User: What chemical problem does this site pose? The target is an HPr-rel-A system PqqD family peptide chaperone from Oxalobacteraceae, possibly one domain of it, and the design is an 87-residue minibinder.

Target: MSKPMIWHIISPLSLHMRVWGNEAVAYDALSGNTHLLSLAAAQVLAKIREAPAHAASLAQVLTDLAPGESIDESHAKLEAILAELAGIFLITPAAP

Starting binder: MKVKIRKKISKKNGLTLKSAKELKDNGKIKEAIFTLPGYGIIKGRIYFKPKDPPEIVAEVFVENPSPELIKKIKRLLDRHLEIIKNL

Backbone model:
Amino acid sequence: MSKPMIWHIISPLSLHMRVWGNEAVAYDALSGNTHLLSLAAAQVLAKIREAPAHAASLAQVLTDLAPGESIDESHAKLEAILAELAGIFLITPAAP
Amino acid sequence: MKVKIRKKISKKNGLTLKSAKELKDNGKIKEAIFTLPGYGIIKGRIYFKPKDPPEIVAEVFVENPSPELIKKIKRLLDRHLEIIKNL
């Protein structure tokens, strides 16, 4: 049974990002690290930056980017993206 | 064979509070991690040079990179510097 998690930007004021074409760069001023992100990952990150969000609403972002994909495909991609962004310390889950 | 890839950019006058803190760290070499999809992690160095205006330098060392990897790294360093010059 999956836990209902809300995803947050770990440090919103230290996160800087810009999009160039189908890529984005995210810079974390606290760590000094820079990450090249896919457009999909950047769109998910931007959505979380607007407001903390559940996986269900984030999956909508991926559906909008690739309308021909099934819901299951969008959720699988989202899970990978969230793991990637958390693994590089940009986002964190919080319990309700 | 190791290849050094190096980019630099000038800081403008009218620094932000965050950029002023970075100037106080002038002369220190900061390690940084650059993450590239499909390749992984490249460690690099970021530091200021005491010029007028000051310069920010980003550099990495890469073992036997393909021409395509060199282009991608140059692009990433330029984009990184563009972001931080305005901080």

Expert: The binder must satisfy an exposed strand edge while covering a sheet that mixes greasy and charged side chains. Its second strand pairs with target Thr34 and Leu36, and its second helix lies across target Trp20, Val25 and Tyr27, near Arg18 and Glu23. All structures and binding effects here, however plausible, are computed rather than measured.

User: What happens on changing binder histidine 80 to alanine?

Expert: The modelled interface improves greatly, and this becomes the baseline. In the second helix, His80 packs against target Tyr27 and Thr34 and hydrogen-bonds to the latter; alanine only grazes Thr34. Binder Ala32 now reaches target Gly32, and binder Ile46 reaches Tyr27, suggesting that the rigid ring hinders its neighbours' fit.

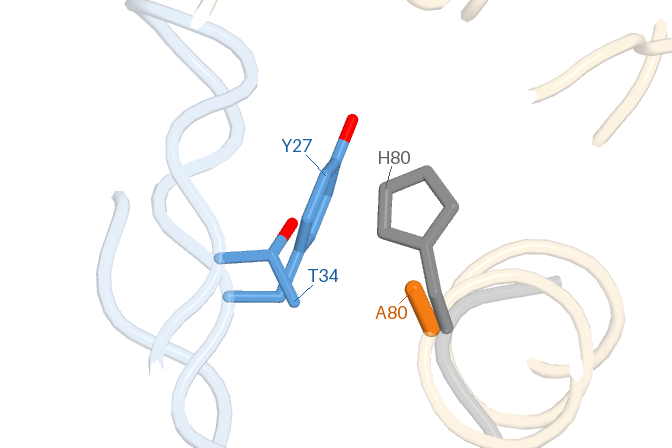
Histidine 80 to alanine beside target Tyr27 and Thr34, with the old side chain gray, the new orange and target residues blue. The close-ups each come from a single predicted structure, whose polar contacts are dashed; the text follows the consensus of the predictions, so the two can differ.

User: And arginine 79 to lysine, in the same helix?

Expert: That is predicted to bind far more weakly. Lysine still lies against target Trp20 and Val25 but loses the salt bridge to Glu23. Positive charge alone seems insufficient without arginine's reach and broad guanidinium group.

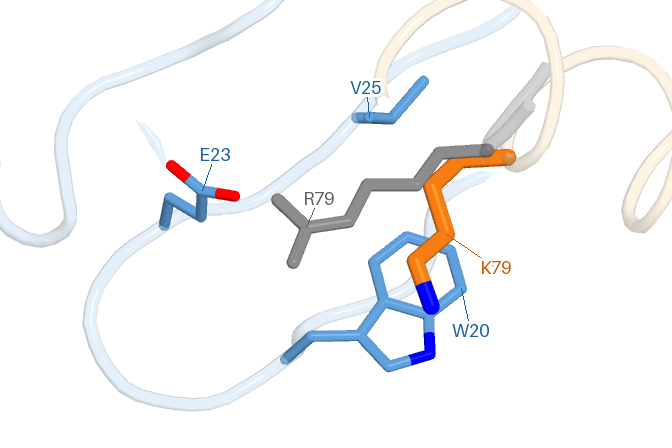
Arginine 79 to lysine, with target Trp20, Glu23 and Val25.

User: What about glutamate 31 to aspartate?

Expert: It is predicted to be advantageous and joins the baseline. Either loop residue merely brushes target Ser31, so the contacts don't explain the gain.

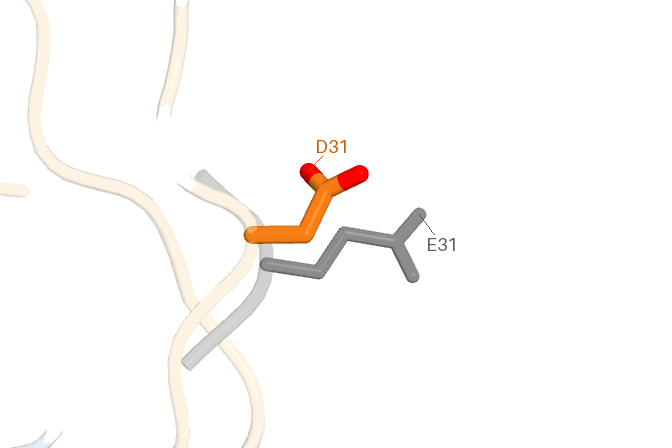
Glutamate 31 to aspartate, with no target residue near enough to draw.

User: How does alanine 32 to glutamine fare?

Expert: The modelled interface deteriorates sharply. On the binder's pairing strand, alanine rests against target Gly32. Glutamine hydrogen-bonds to that glycine's backbone, but binder Ile46 loses target Tyr27 and Gly32. The longer side chain probably props the surfaces apart.

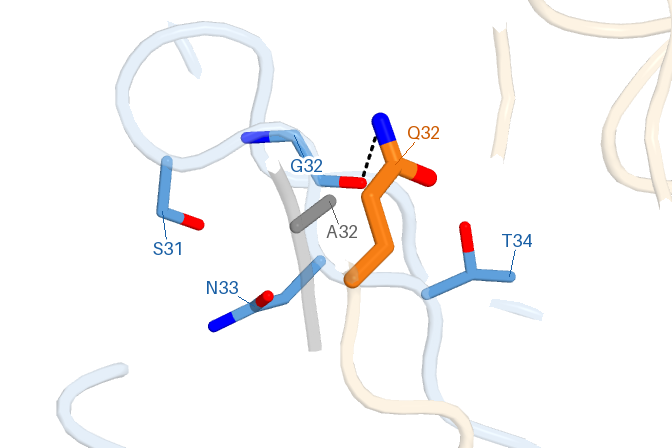
Alanine 32 to glutamine, with target Ser31, Gly32, Asn33 and Thr34.

User: And alanine 32 to tyrosine?

Expert: This is predicted to be very damaging. The ring extends the packing from target Gly32 to Asn33 and Thr34, yet binder Ile46 again loses its partners, and binder Ile33 stops packing on Asn33. Room here appears scarce.

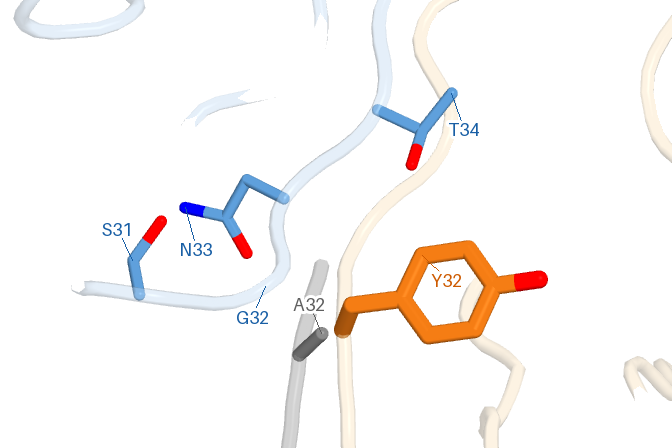
Alanine 32 to tyrosine, with target Ser31, Gly32, Asn33 and Thr34.

User: What does leucine 87 to threonine do?

Expert: The mutant is predicted to bind more weakly. Both versions of the binder's terminal residue touch target His16, but binder Ile46 leaves target Tyr27. Leucine's nonpolar shape may suit this edge better.

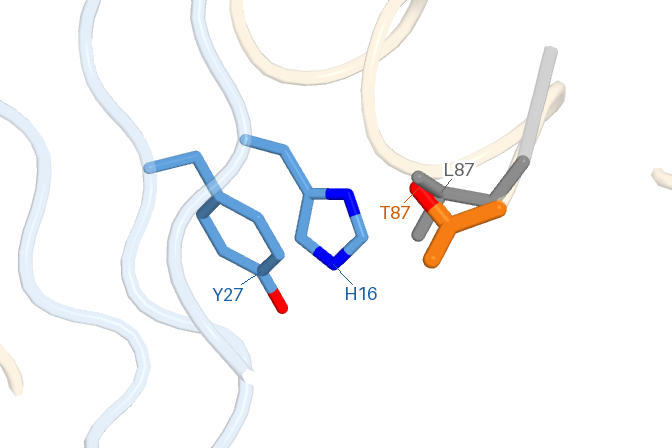
Leucine 87 to threonine, with target His16 and Tyr27.

User: And lysine 24 to isoleucine?

Expert: It is predicted to be tolerated, leaving the baseline unchanged. This position in the binder's first helix has no lasting target contact with either side chain.

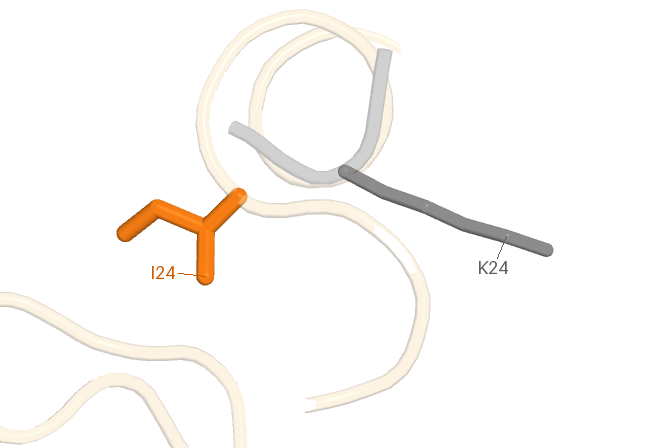
Lysine 24 to isoleucine, with the old binder overlaid on the new pose and no target residue close enough to draw.

User: What follows from isoleucine 33 to valine?

Expert: The modelled interface deteriorates. Valine keeps this strand's backbone hydrogen bonds to target Asn33 and Thr34 but no longer packs against His35. Isoleucine's extra carbon seems to supply the reach.

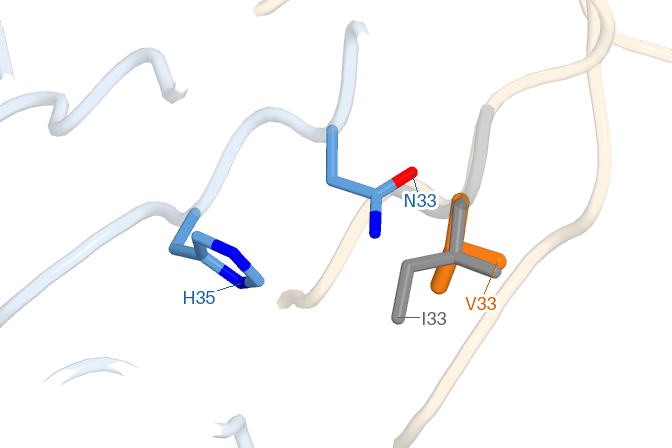
Isoleucine 33 to valine, with target Asn33 and His35.

User: Suppose we return alanine 80 to histidine?

Expert: The reversal is predicted to be damaging. Histidine recovers its packing on target Tyr27 and Thr34 and its hydrogen bond, while binder Ile46 loses Tyr27 and Gly32. That echoes the first round's trade.

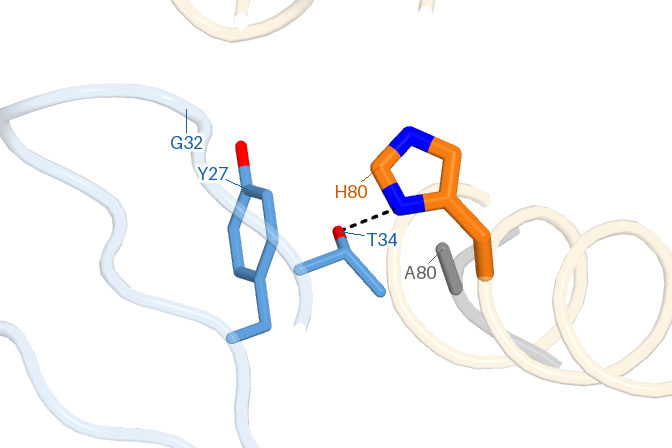
Alanine 80 to histidine, with target Tyr27, Gly32 and Thr34.

User: What about arginine 79 to alanine?

Expert: This version is predicted to bind much more weakly. Alanine still touches target Trp20 and Val25, but the Glu23 salt bridge disappears, as does binder Glu82's packing on Trp20. Lysine also loses that bridge, which points to its importance.

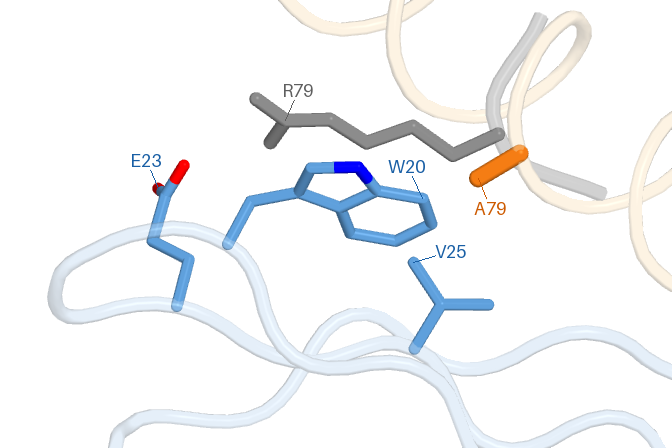
Arginine 79 to alanine, with target Trp20, Glu23 and Val25.

User: And leucine 76 to histidine?

Expert: The modelled interface deteriorates badly. From the second helix, leucine nestles among target Val25, Thr34 and Leu36. Histidine keeps these, touches His35 and hydrogen-bonds to Thr34, but binder Ile46 loses its target contacts. A polar ring probably fits this largely greasy patch poorly.

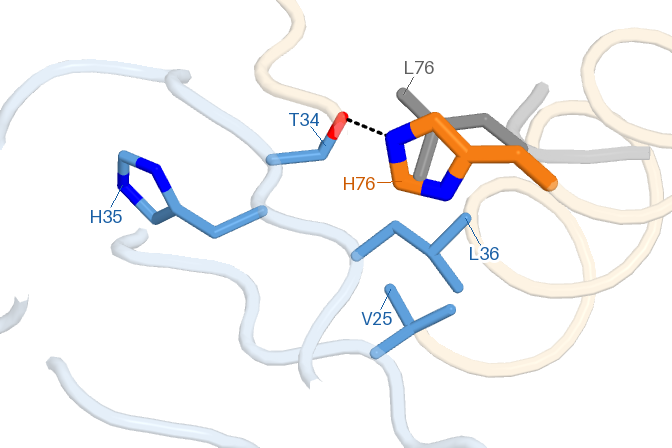
Leucine 76 to histidine, with target Val25, Thr34, His35 and Leu36.

User: How does isoleucine 46 to methionine compare?

Expert: It is predicted to bind more weakly. From the binder's third strand, isoleucine packs against target Tyr27 and Gly32, whereas methionine settles on nothing. A stiffer, branched side chain may hold that position better.

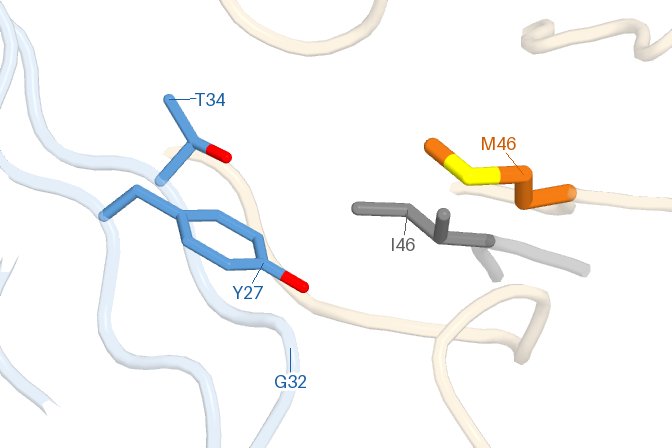
Isoleucine 46 to methionine, with target Tyr27, Gly32 and Thr34.

User: What about alanine 80 to glutamine?

Expert: This mutation is predicted to be tolerated, with no clear gain, so alanine stays. Glutamine makes histidine's contacts with target Tyr27 and Thr34, hydrogen bond included, without dislodging binder Ile46. Histidine's difficulty therefore looks more like rigid shape than size alone.

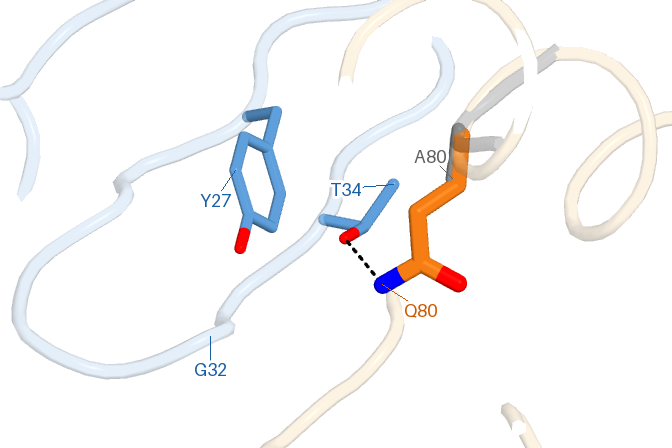
Alanine 80 to glutamine, with target Tyr27, Gly32 and Thr34.

User: What if a round combines asparagine 26 to valine with arginine 75 to leucine?

Expert: The pair is predicted to bind more tightly, and both enter the baseline. In a binder loop, Asn26 only skims target Ala29; in the second helix, Arg75 forms a salt bridge with target Glu23. Neither replacement keeps steady contact. That bridge appears dispensable, but the contacts don't explain the improvement, and neither mutation can be credited alone.

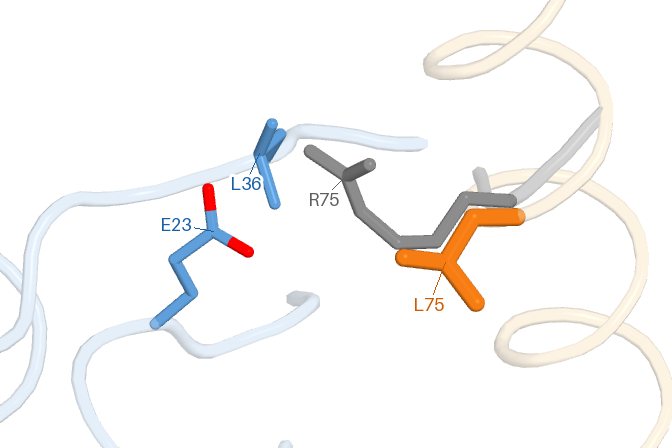
Arginine 75 to leucine, with target Glu23 and Leu36.

User: And leucine 76 to alanine together with alanine 80 to lysine?

Expert: The combination is predicted to be severely damaging. No reliable binding arrangement emerges, so the new contacts are unknown. Shrinking Leu76 could leave a gap over target Val25 and Leu36, and lysine could bury a charge near Thr34, but their effects cannot be separated.

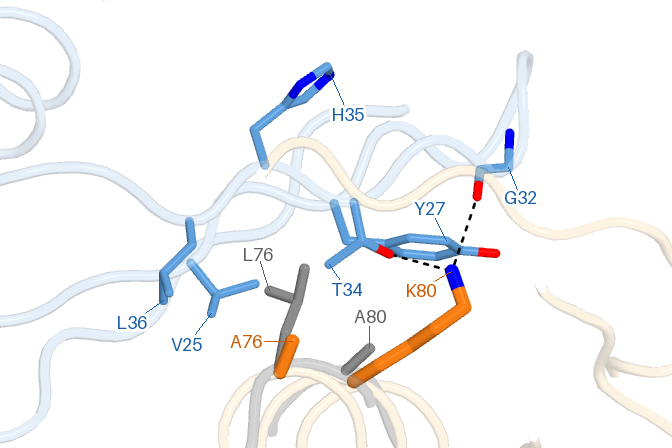
Leucine 76 to alanine and alanine 80 to lysine, with target Val25, Tyr27, Thr34 and Leu36 among those drawn.

User: What does leucine 87 to tyrosine give?

Expert: The modelled interface deteriorates, although tyrosine keeps target His16 and also reaches Ala29. The contacts offer no clear cause; like threonine, it may match this edge less well than leucine.

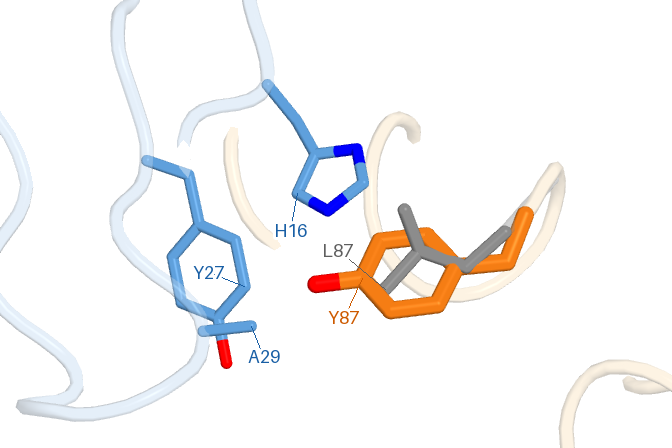
Leucine 87 to tyrosine, with target His16, Tyr27 and Ala29.

User: Which design comes out best overall?

Expert: The one carrying histidine 80 to alanine, glutamate 31 to aspartate, asparagine 26 to valine and arginine 75 to leucine. It is predicted to bind far more tightly than the start, with a confidently modelled interface.

Final binder: MKVKIRKKISKKNGLTLKSAKELKDVGKIKDAIFTLPGYGIIKGRIYFKPKDPPEIVAEVFVENPSPELIKKIKLLLDRALEIIKNL

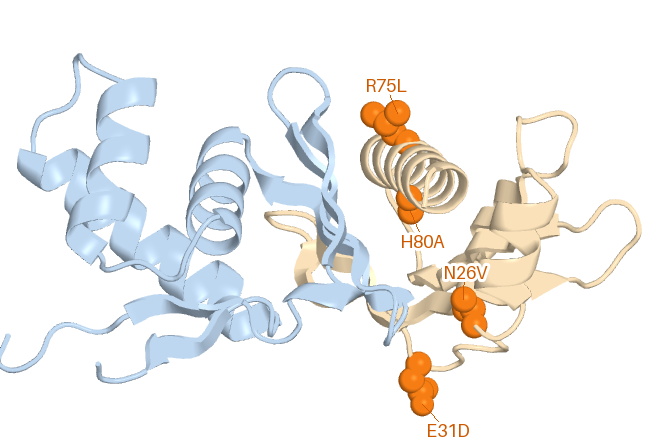
The final complex, with the target pale blue, the binder pale orange and side chains that differ from the start as orange spheres.

User: So what does this target want from a binder?

Expert: The predictions favor a strand whose Ile33 and Thr35 bond to the backbone of target Thr34 and Leu36, with isoleucine reaching target His35 and a small Ala32 against target Gly32. Branched, nonpolar side chains suit the packing sites: binder Ile46 on target Tyr27, Leu76 over Val25 and Leu36, and Leu87 by His16.

On the helix, they favor Arg79 bridging to target Glu23, and alanine or flexible glutamine at 80. Binder Glu82 pairs with target Arg18, and Ile83 and Ile84 cover Tyr27, though these three are untested.

They argue against bulk at binder position 32, histidine at 76 or 80, and lysine or alanine at 79. An added hydrogen bond seems a poor trade whenever it costs the surrounding packing.